# Editing a nanobody against an HPr family phosphocarrier protein

The target is an HPr family phosphocarrier protein from Nocardioides.

Target sequence: MTPKRSALGEPEPEPDEPGPSDQGGSASPTHASVTLTLINPTGLHARPAAQLATALGQLDAEVVVAANGRTADGASSLELLTLGTEQGSEITVSASGPDAQRAVDTARTLVEDGFGELEQDQPAT

Starting nanobody, numbered sequentially along the chain like the target: QVQLVQSGGGLVQAGGSLRLSCAASVRLSRLYMMGWYRQAPGKQRELVADINIRGKTYYADSGKGRFTISRDNAKNTVYLQMNRLKPEDTAVYYCHALLRDPFAEWAWGQGTQVTVSS

Backbone model:
Amino acid sequence: MTPKRSALGEPEPEPDEPGPSDQGGSASPTHASVTLTLINPTGLHARPAAQLATALGQLDAEVVVAANGRTADGASSLELLTLGTEQGSEITVSASGPDAQRAVDTARTLVEDGFGELEQDQPAT
Amino acid sequence: QVQLVQSGGGLVQAGGSLRLSCAASVRLSRLYMMGWYRQAPGKQRELVADINIRGKTYYADSGKGRFTISRDNAKNTVYLQMNRLKPEDTAVYYCHALLRDPFAEWAWGQGTQVTVSS
């Protein structure tokens, strides 16, 4: 079953994955992608990068984060730092594997929370 | 470490309802999200539903329209209301949560069996 609408209109769906090893059949998506805008002051600086990499690295998915013309392994905080993002930067999170949807939802949640750096998350001292 | 204690579950006839509960050992404000995976024998686990720190919810297509996730911050508990249950919903349901600090690690509950007989 070659469902995915590929970028081709094609005949046999531009099958980037011809006759794939995954015969079948999961109801869950095995590929997912989301584009997010970083809203926290530091972007994917050391702590946000570590939080994202830790959360994604525990999932059964291969995750790539793209920004500024670069890509990073979503499970590597060091690679995420190399993306050079800041507040307002756009990142694209692409995941494949059994937890692909969970990975993009996780990334969305951390980004929308601003990795705990937003004013509403500031602890009262 | 956060601890997640599940309750609810059991045997129910098709068309029935169950409510699952998952109590956290920390305030829910310390968690990025909580929710449930489920796993039937011989299958990979699948995400069922979650609710994040801002109250946004996600539902997998398999339960959308039938399942509702909610939280009670005073009890540090998240609930999954499952209505119109089908035999295909039979699985072990695992609560899980993403801890906000220090490193955004996942924690899992002990699991609860849900069995839906036709």

All structures and binding changes here are computed predictions, not measurements.

Design 1. The first edit is M33R, in the binder's CDR1, where methionine only grazes target R102, D105, T106 and T109. The predicted binding outlook is negative, so the starting design stays. The arginine forms a salt bridge with target D105 and a hydrogen bond to T109, but the pose shifts and it lies close to target R102. Repulsion between these positive charges may outweigh the new bonds.

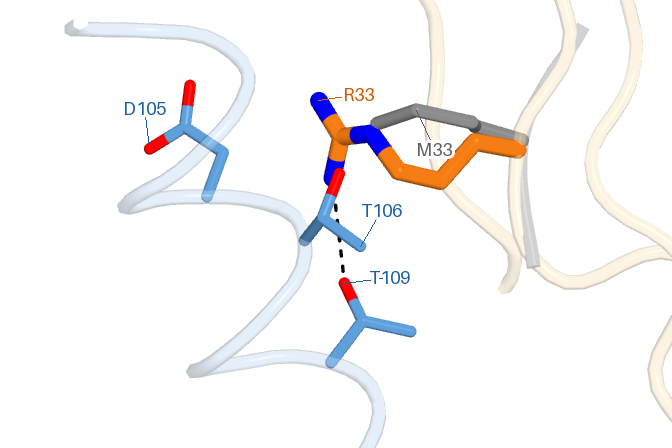
M33R near target D105, T106 and T109, with the old binder laid onto the new pose, the old side chain gray, the new one orange and target residues blue. Here and below, any dashes link polar atoms that lie close in one sampled model; the text counts only contacts that most of the models share.

Design 2. M33L replaces the same lightly touching methionine with a branched hydrophobic residue. Swapped into the starting design, it is predicted to impair binding, and it is dropped. Leucine makes no steady contact with the target, perhaps because it lacks methionine's reach.

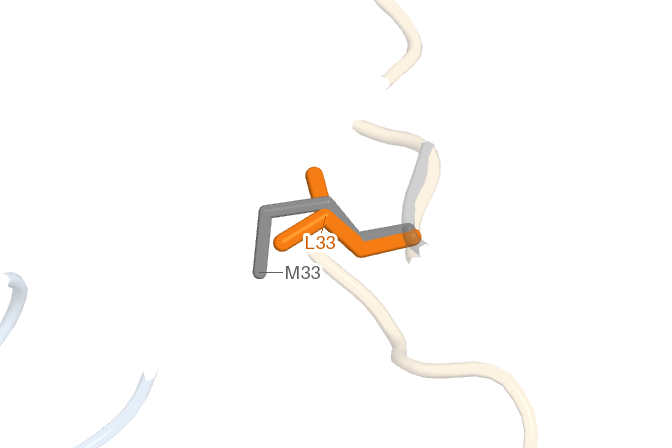
M33L, with the old binder laid onto the new pose and no target residue close enough to be drawn.

Design 3. M33F puts an aromatic ring in that methionine's place. Modeling suggests that the binder loses affinity, so M33 stays. The ring packs against target R102, T106, T109 and L110, and binder Y32 gains contact with target Q51 and F115, so the contacts do not explain the loss. Taken together, these substitutions suggest that a flexible, uncharged side chain fits here best.

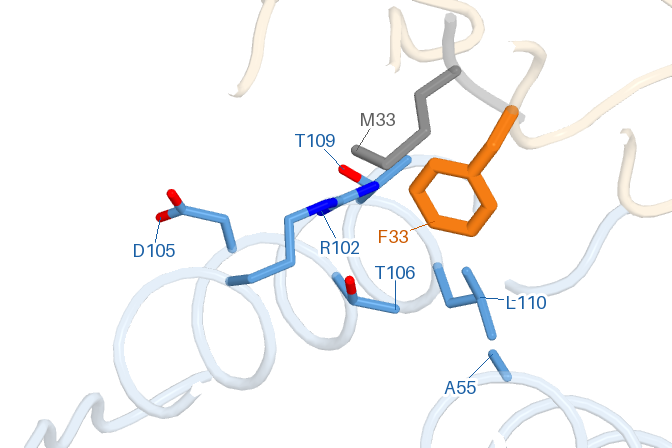
M33F beside target A55, R102, D105, T106, T109 and L110.

Design 4. R100Q edits a CDR3 arginine that forms a salt bridge with target D113 and a backbone hydrogen bond to target Q51. Of the two, the starting design is the better predicted binder, and it is kept. Glutamine preserves the backbone bond, but as a neutral residue it cannot form the salt bridge, which likely accounts for the loss.

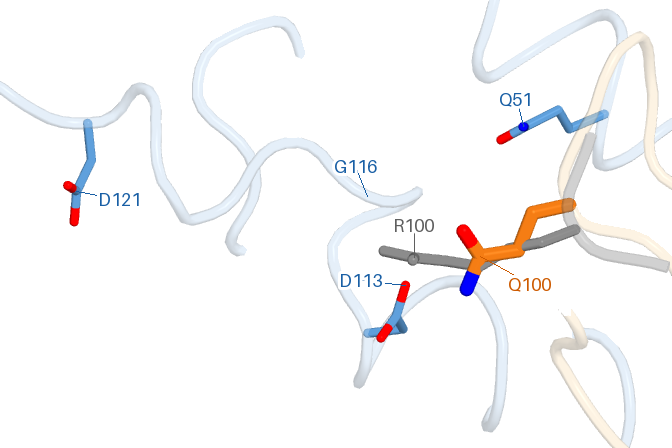
R100Q with target Q51, D113, G116 and D121.

Design 5. D50E/R54A changes two CDR2 residues. Binder D50 packs against target R102 and forms a salt bridge with it, while binder R54 just brushes target E112. The pair pushes predicted binding downward and is set aside. In a shifted pose, E50 keeps the salt bridge without the packing, and A54 has no steady contact. The longer acid may fit less snugly, or alanine may be too small to contribute; the effects cannot be separated.

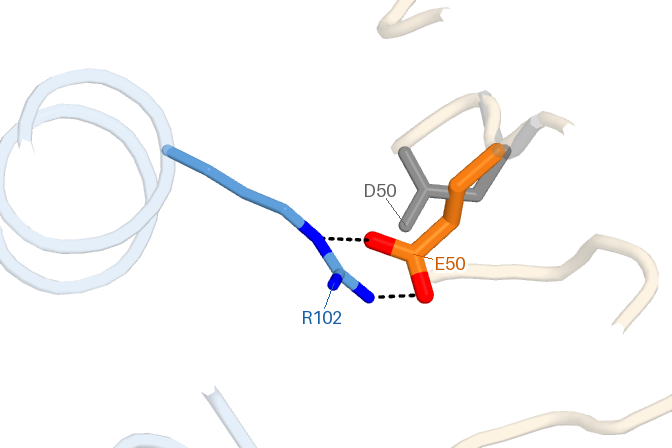
D50E beside target R102, with the old binder laid onto the new pose.

Design 6. R54Y changes only the arginine that brushes target E112. The predicted binding outlook is positive, and this becomes the best design so far. Tyrosine packs against target E112 and D113 and hydrogen-bonds to D113. As the pose shifts, binder M33 settles against target D105 and T106, and binder K56 against target R108. Although this patch is acidic, a ring with a hydroxyl appears to serve it better than a loosely placed positive charge.

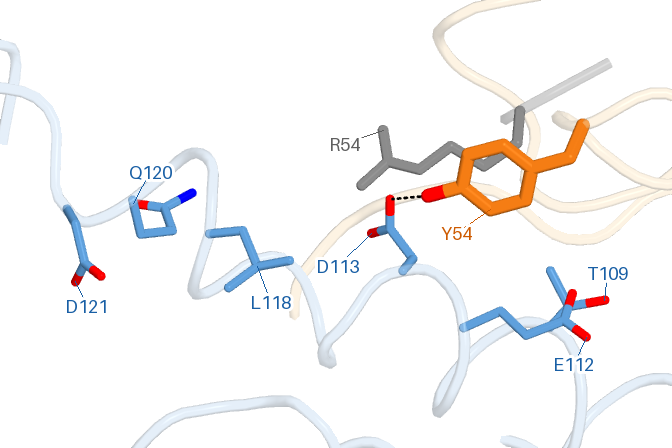
R54Y among target T109, E112, D113, L118, Q120 and D121.

Design 7. W106Y edits a CDR3 tryptophan that hydrogen-bonds to the backbone of target A55 and packs against Q58, L59, R102 and T106. Introduced into the best design so far, it is expected to weaken binding, so W106 stays. Tyrosine retains much of the packing and hydrogen-bonds to target Q58 and T106, but the A55 bond disappears. The pose shifts, with binder N52 gaining a bond to target E112 and binder A104 leaving target T54. Tryptophan's broader ring and its NH donor probably match this site better.

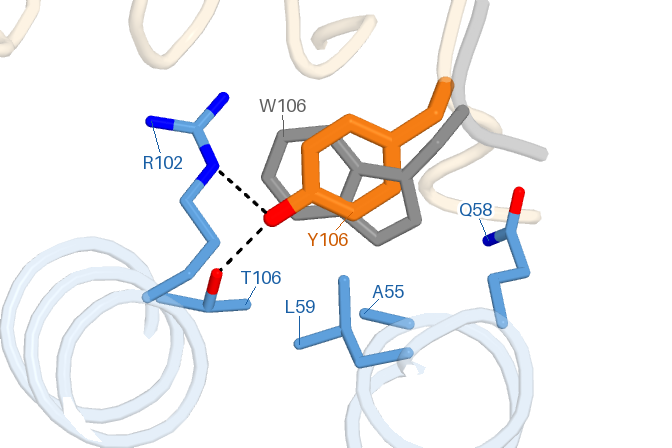
W106Y with target A55, Q58, L59, R102 and T106.

Design 8. Y32A/Y54D replaces two binder tyrosines. Y32 packs against target T109, L110 and D113 and hydrogen-bonds to Q51 and D113; Y54 lies against target E112 and D113, also bonding to D113. Modeling suggests a large loss of affinity, and both tyrosines are kept. The variant cannot be placed reliably on the target, so its contacts are unknown. Removing the rings and bringing an acid toward an acidic patch could both hurt, but neither edit can be blamed alone.

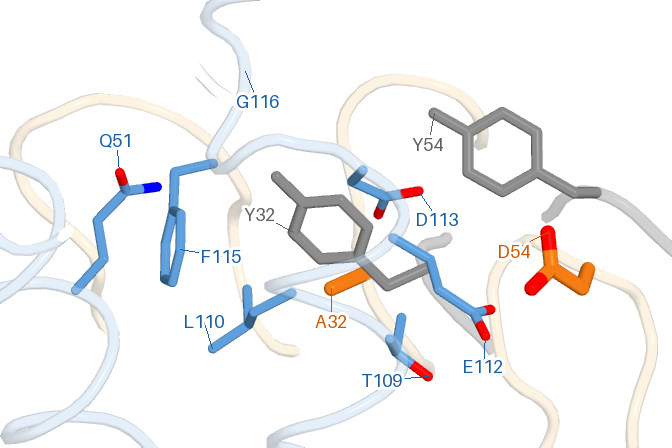
Y32A/Y54D with target Q51, T109, L110, E112, D113, F115 and G116.

Design 9. P102A edits a CDR3 proline that has only slight contact with target Q51. Compared with the best design so far, the variant is the better predicted binder, and P102A is carried forward with R54Y. Alanine merely grazes target R47 and Q51. Binder Y32 loses its bond to target Q51, and binder N52 and K56 lose their packing on target T109 and R108. The contacts do not explain the gain, though removing proline's constraint may let the loop settle more comfortably.

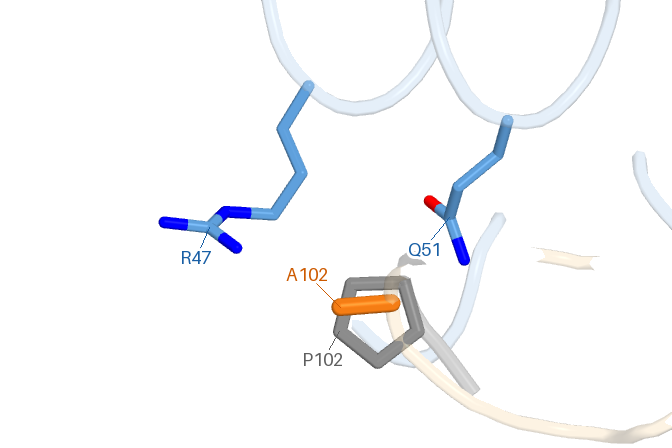
P102A near target R47 and Q51, with the old binder laid onto the new pose.

Design 10. A102H enlarges that alanine at the fringe of target R47 and Q51. It leaves predicted binding about where it was, so alanine stays. Histidine touches the same residues just as lightly. Elsewhere, binder Y54 gains a bond to the backbone of target E112 and binder R100 a salt bridge with target E119, while binder D61 leaves target A27. This edge position seems to have room for a larger side chain without rewarding it.

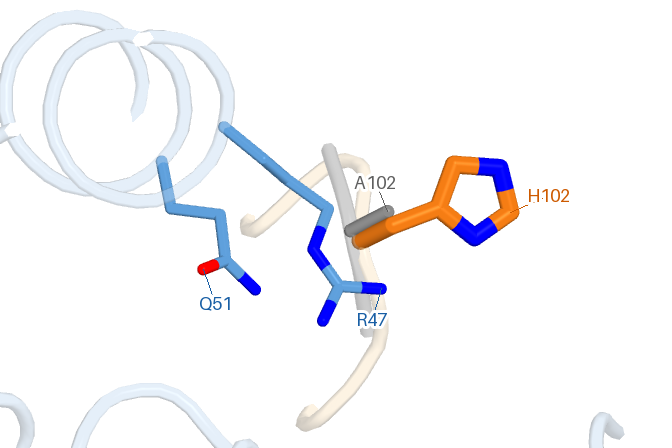
A102H near target R47 and Q51, with the old binder laid onto the new pose.

Design 11. D50E/R100K preserves both charges. Binder D50 pairs with target R102, while binder R100 forms salt bridges with target D113 and D121, also packing against D121 and bonding to its backbone. The predicted binding outlook is strongly negative, and neither edit is kept. E50 still pairs with target R102 and K100 with D113, but the D121 contacts vanish. The pose shifts, costing binder Y37 its packing on target D99, Y54 its bond to the D113 backbone, and H96 its bond to R102. Side-chain geometry seems to matter beyond charge, though either edit could be responsible.

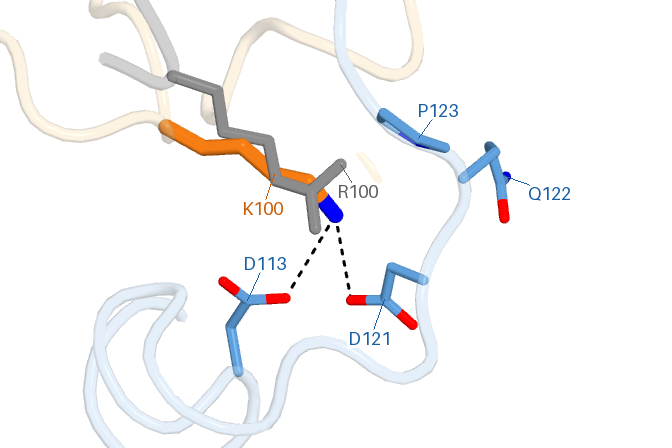
R100K with target D113, D121, Q122 and P123.

Design 12. L98Q edits a CDR3 leucine that rests against target A55. Swapped into the best design so far, it is predicted to impair binding severely, so L98 stays. No dependable pose emerges. A likely reason is that the methyl group of target A55 suits a hydrophobic partner and offers nothing to glutamine's polar amide.

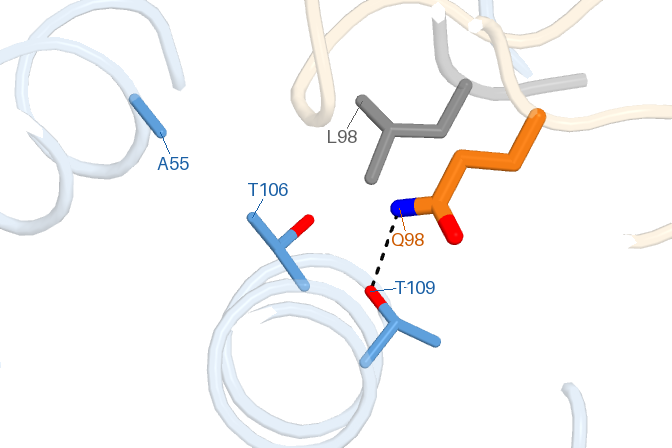
L98Q with target A55, T106 and T109.

Design 13. M34V/E105S combines a CDR1 edit with a CDR3 edit. Binder M34 is only marginally in contact with target R102, as is binder E105 with target T54 and Q58. Modeling suggests that the binder gains affinity, and both edits join the best design so far. V34 and S105 touch the same residues just as faintly, so the contacts leave the gain unexplained. Valine might support the loop better, or removing an acid might help against a negatively charged target, but neither edit is tested alone.

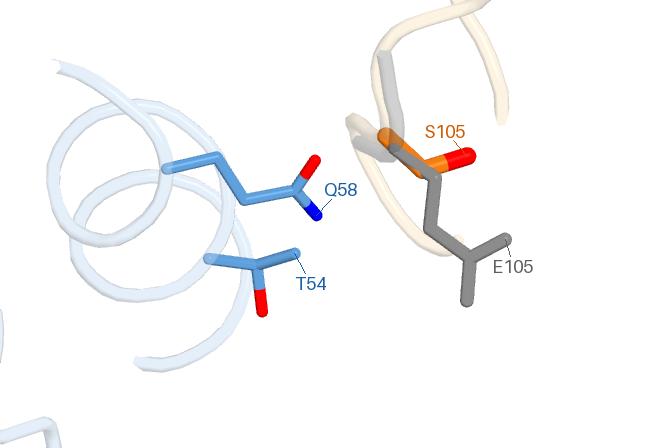
E105S near target T54 and Q58.

Design 14. G35Q adds a side chain at a CDR1 glycine that just reaches target R102. Of the two, the best design so far is by far the better predicted binder, and G35 stays. Glutamine itself makes little contact, but the pose shifts. Binder Y37 loses its hydrogen bond and packing with target D99, and binder H96 loses its backbone bond to target R102. Glycine probably leaves space that these neighbors need.

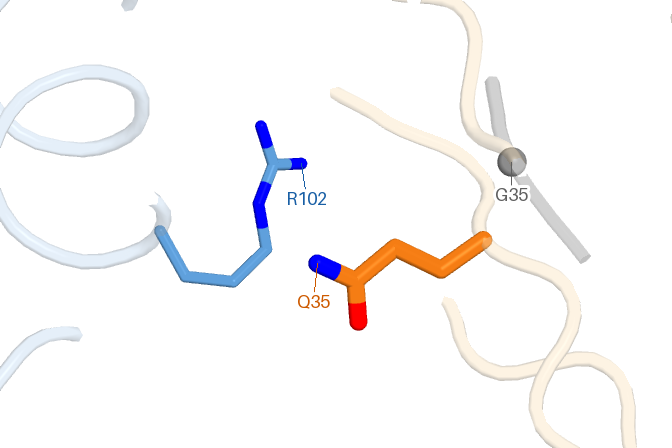
G35Q beside target R102.

Design 15. V34E/A102N edits two binder residues with faint contacts, V34 with target R102 and A102 with target Q51. The pair pushes predicted binding sharply downward and is dropped. E34 forms no salt bridge with target R102, and N102 only skims target R47 and Q51. Binder D50 now lies near the like-charged target D105, and binder Y37 loses its packing on target D99. Position 34 usually faces a nanobody's core, where a charge could be disruptive, but the asparagine may also contribute.

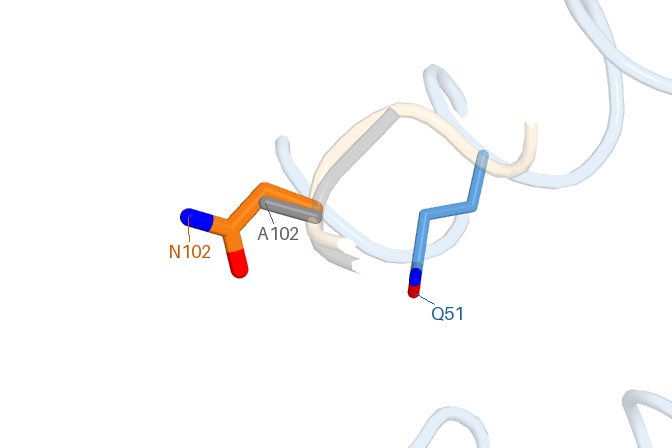
A102N near target Q51.

The best design overall is design 13, which carries M34V/R54Y/P102A/E105S. It has a confidently modeled interface and is predicted to bind far better than the starting nanobody.

Final sequence: QVQLVQSGGGLVQAGGSLRLSCAASVRLSRLYMVGWYRQAPGKQRELVADINIYGKTYYADSGKGRFTISRDNAKNTVYLQMNRLKPEDTAVYYCHALLRDAFASWAWGQGTQVTVSS

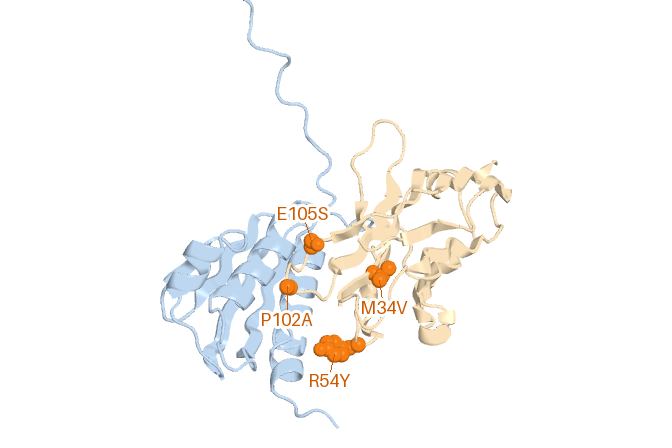
The final complex, with the target pale blue, the binder pale orange and side chains that differ from the start shown as orange spheres.

The predictions favor a binder that surrounds target R102 with an acid at position 50, hydrogen bonds from Y37 and H96, and packing from L47 and W106, with glycine leaving room at 35. Nearby, binder Y37 and R45 hold target D99. Along the target helix from D105 to D113, the favored binder residues are methionine at 33, tyrosines at 32 and 54 that both pack and hydrogen-bond, and arginine at 100 to pair with D113. Around target A55, Q58 and L59, the preference is for leucine at binder position 98 and tryptophan at 106. At the margins, alanine at 102 fares better than proline, and valine at 34 with serine at 105 helps as a pair.

The predictions argue against a positive charge at binder position 33, a polar residue at 98, bulk at 35, a smaller ring at 106 and loss of the charge at 100. Glutamate at 34 or 50, lysine at 100, alanine at 32 and aspartate at 54 also call for caution, although each appears only alongside another edit. Added contacts alone do not ensure better predicted binding to this target.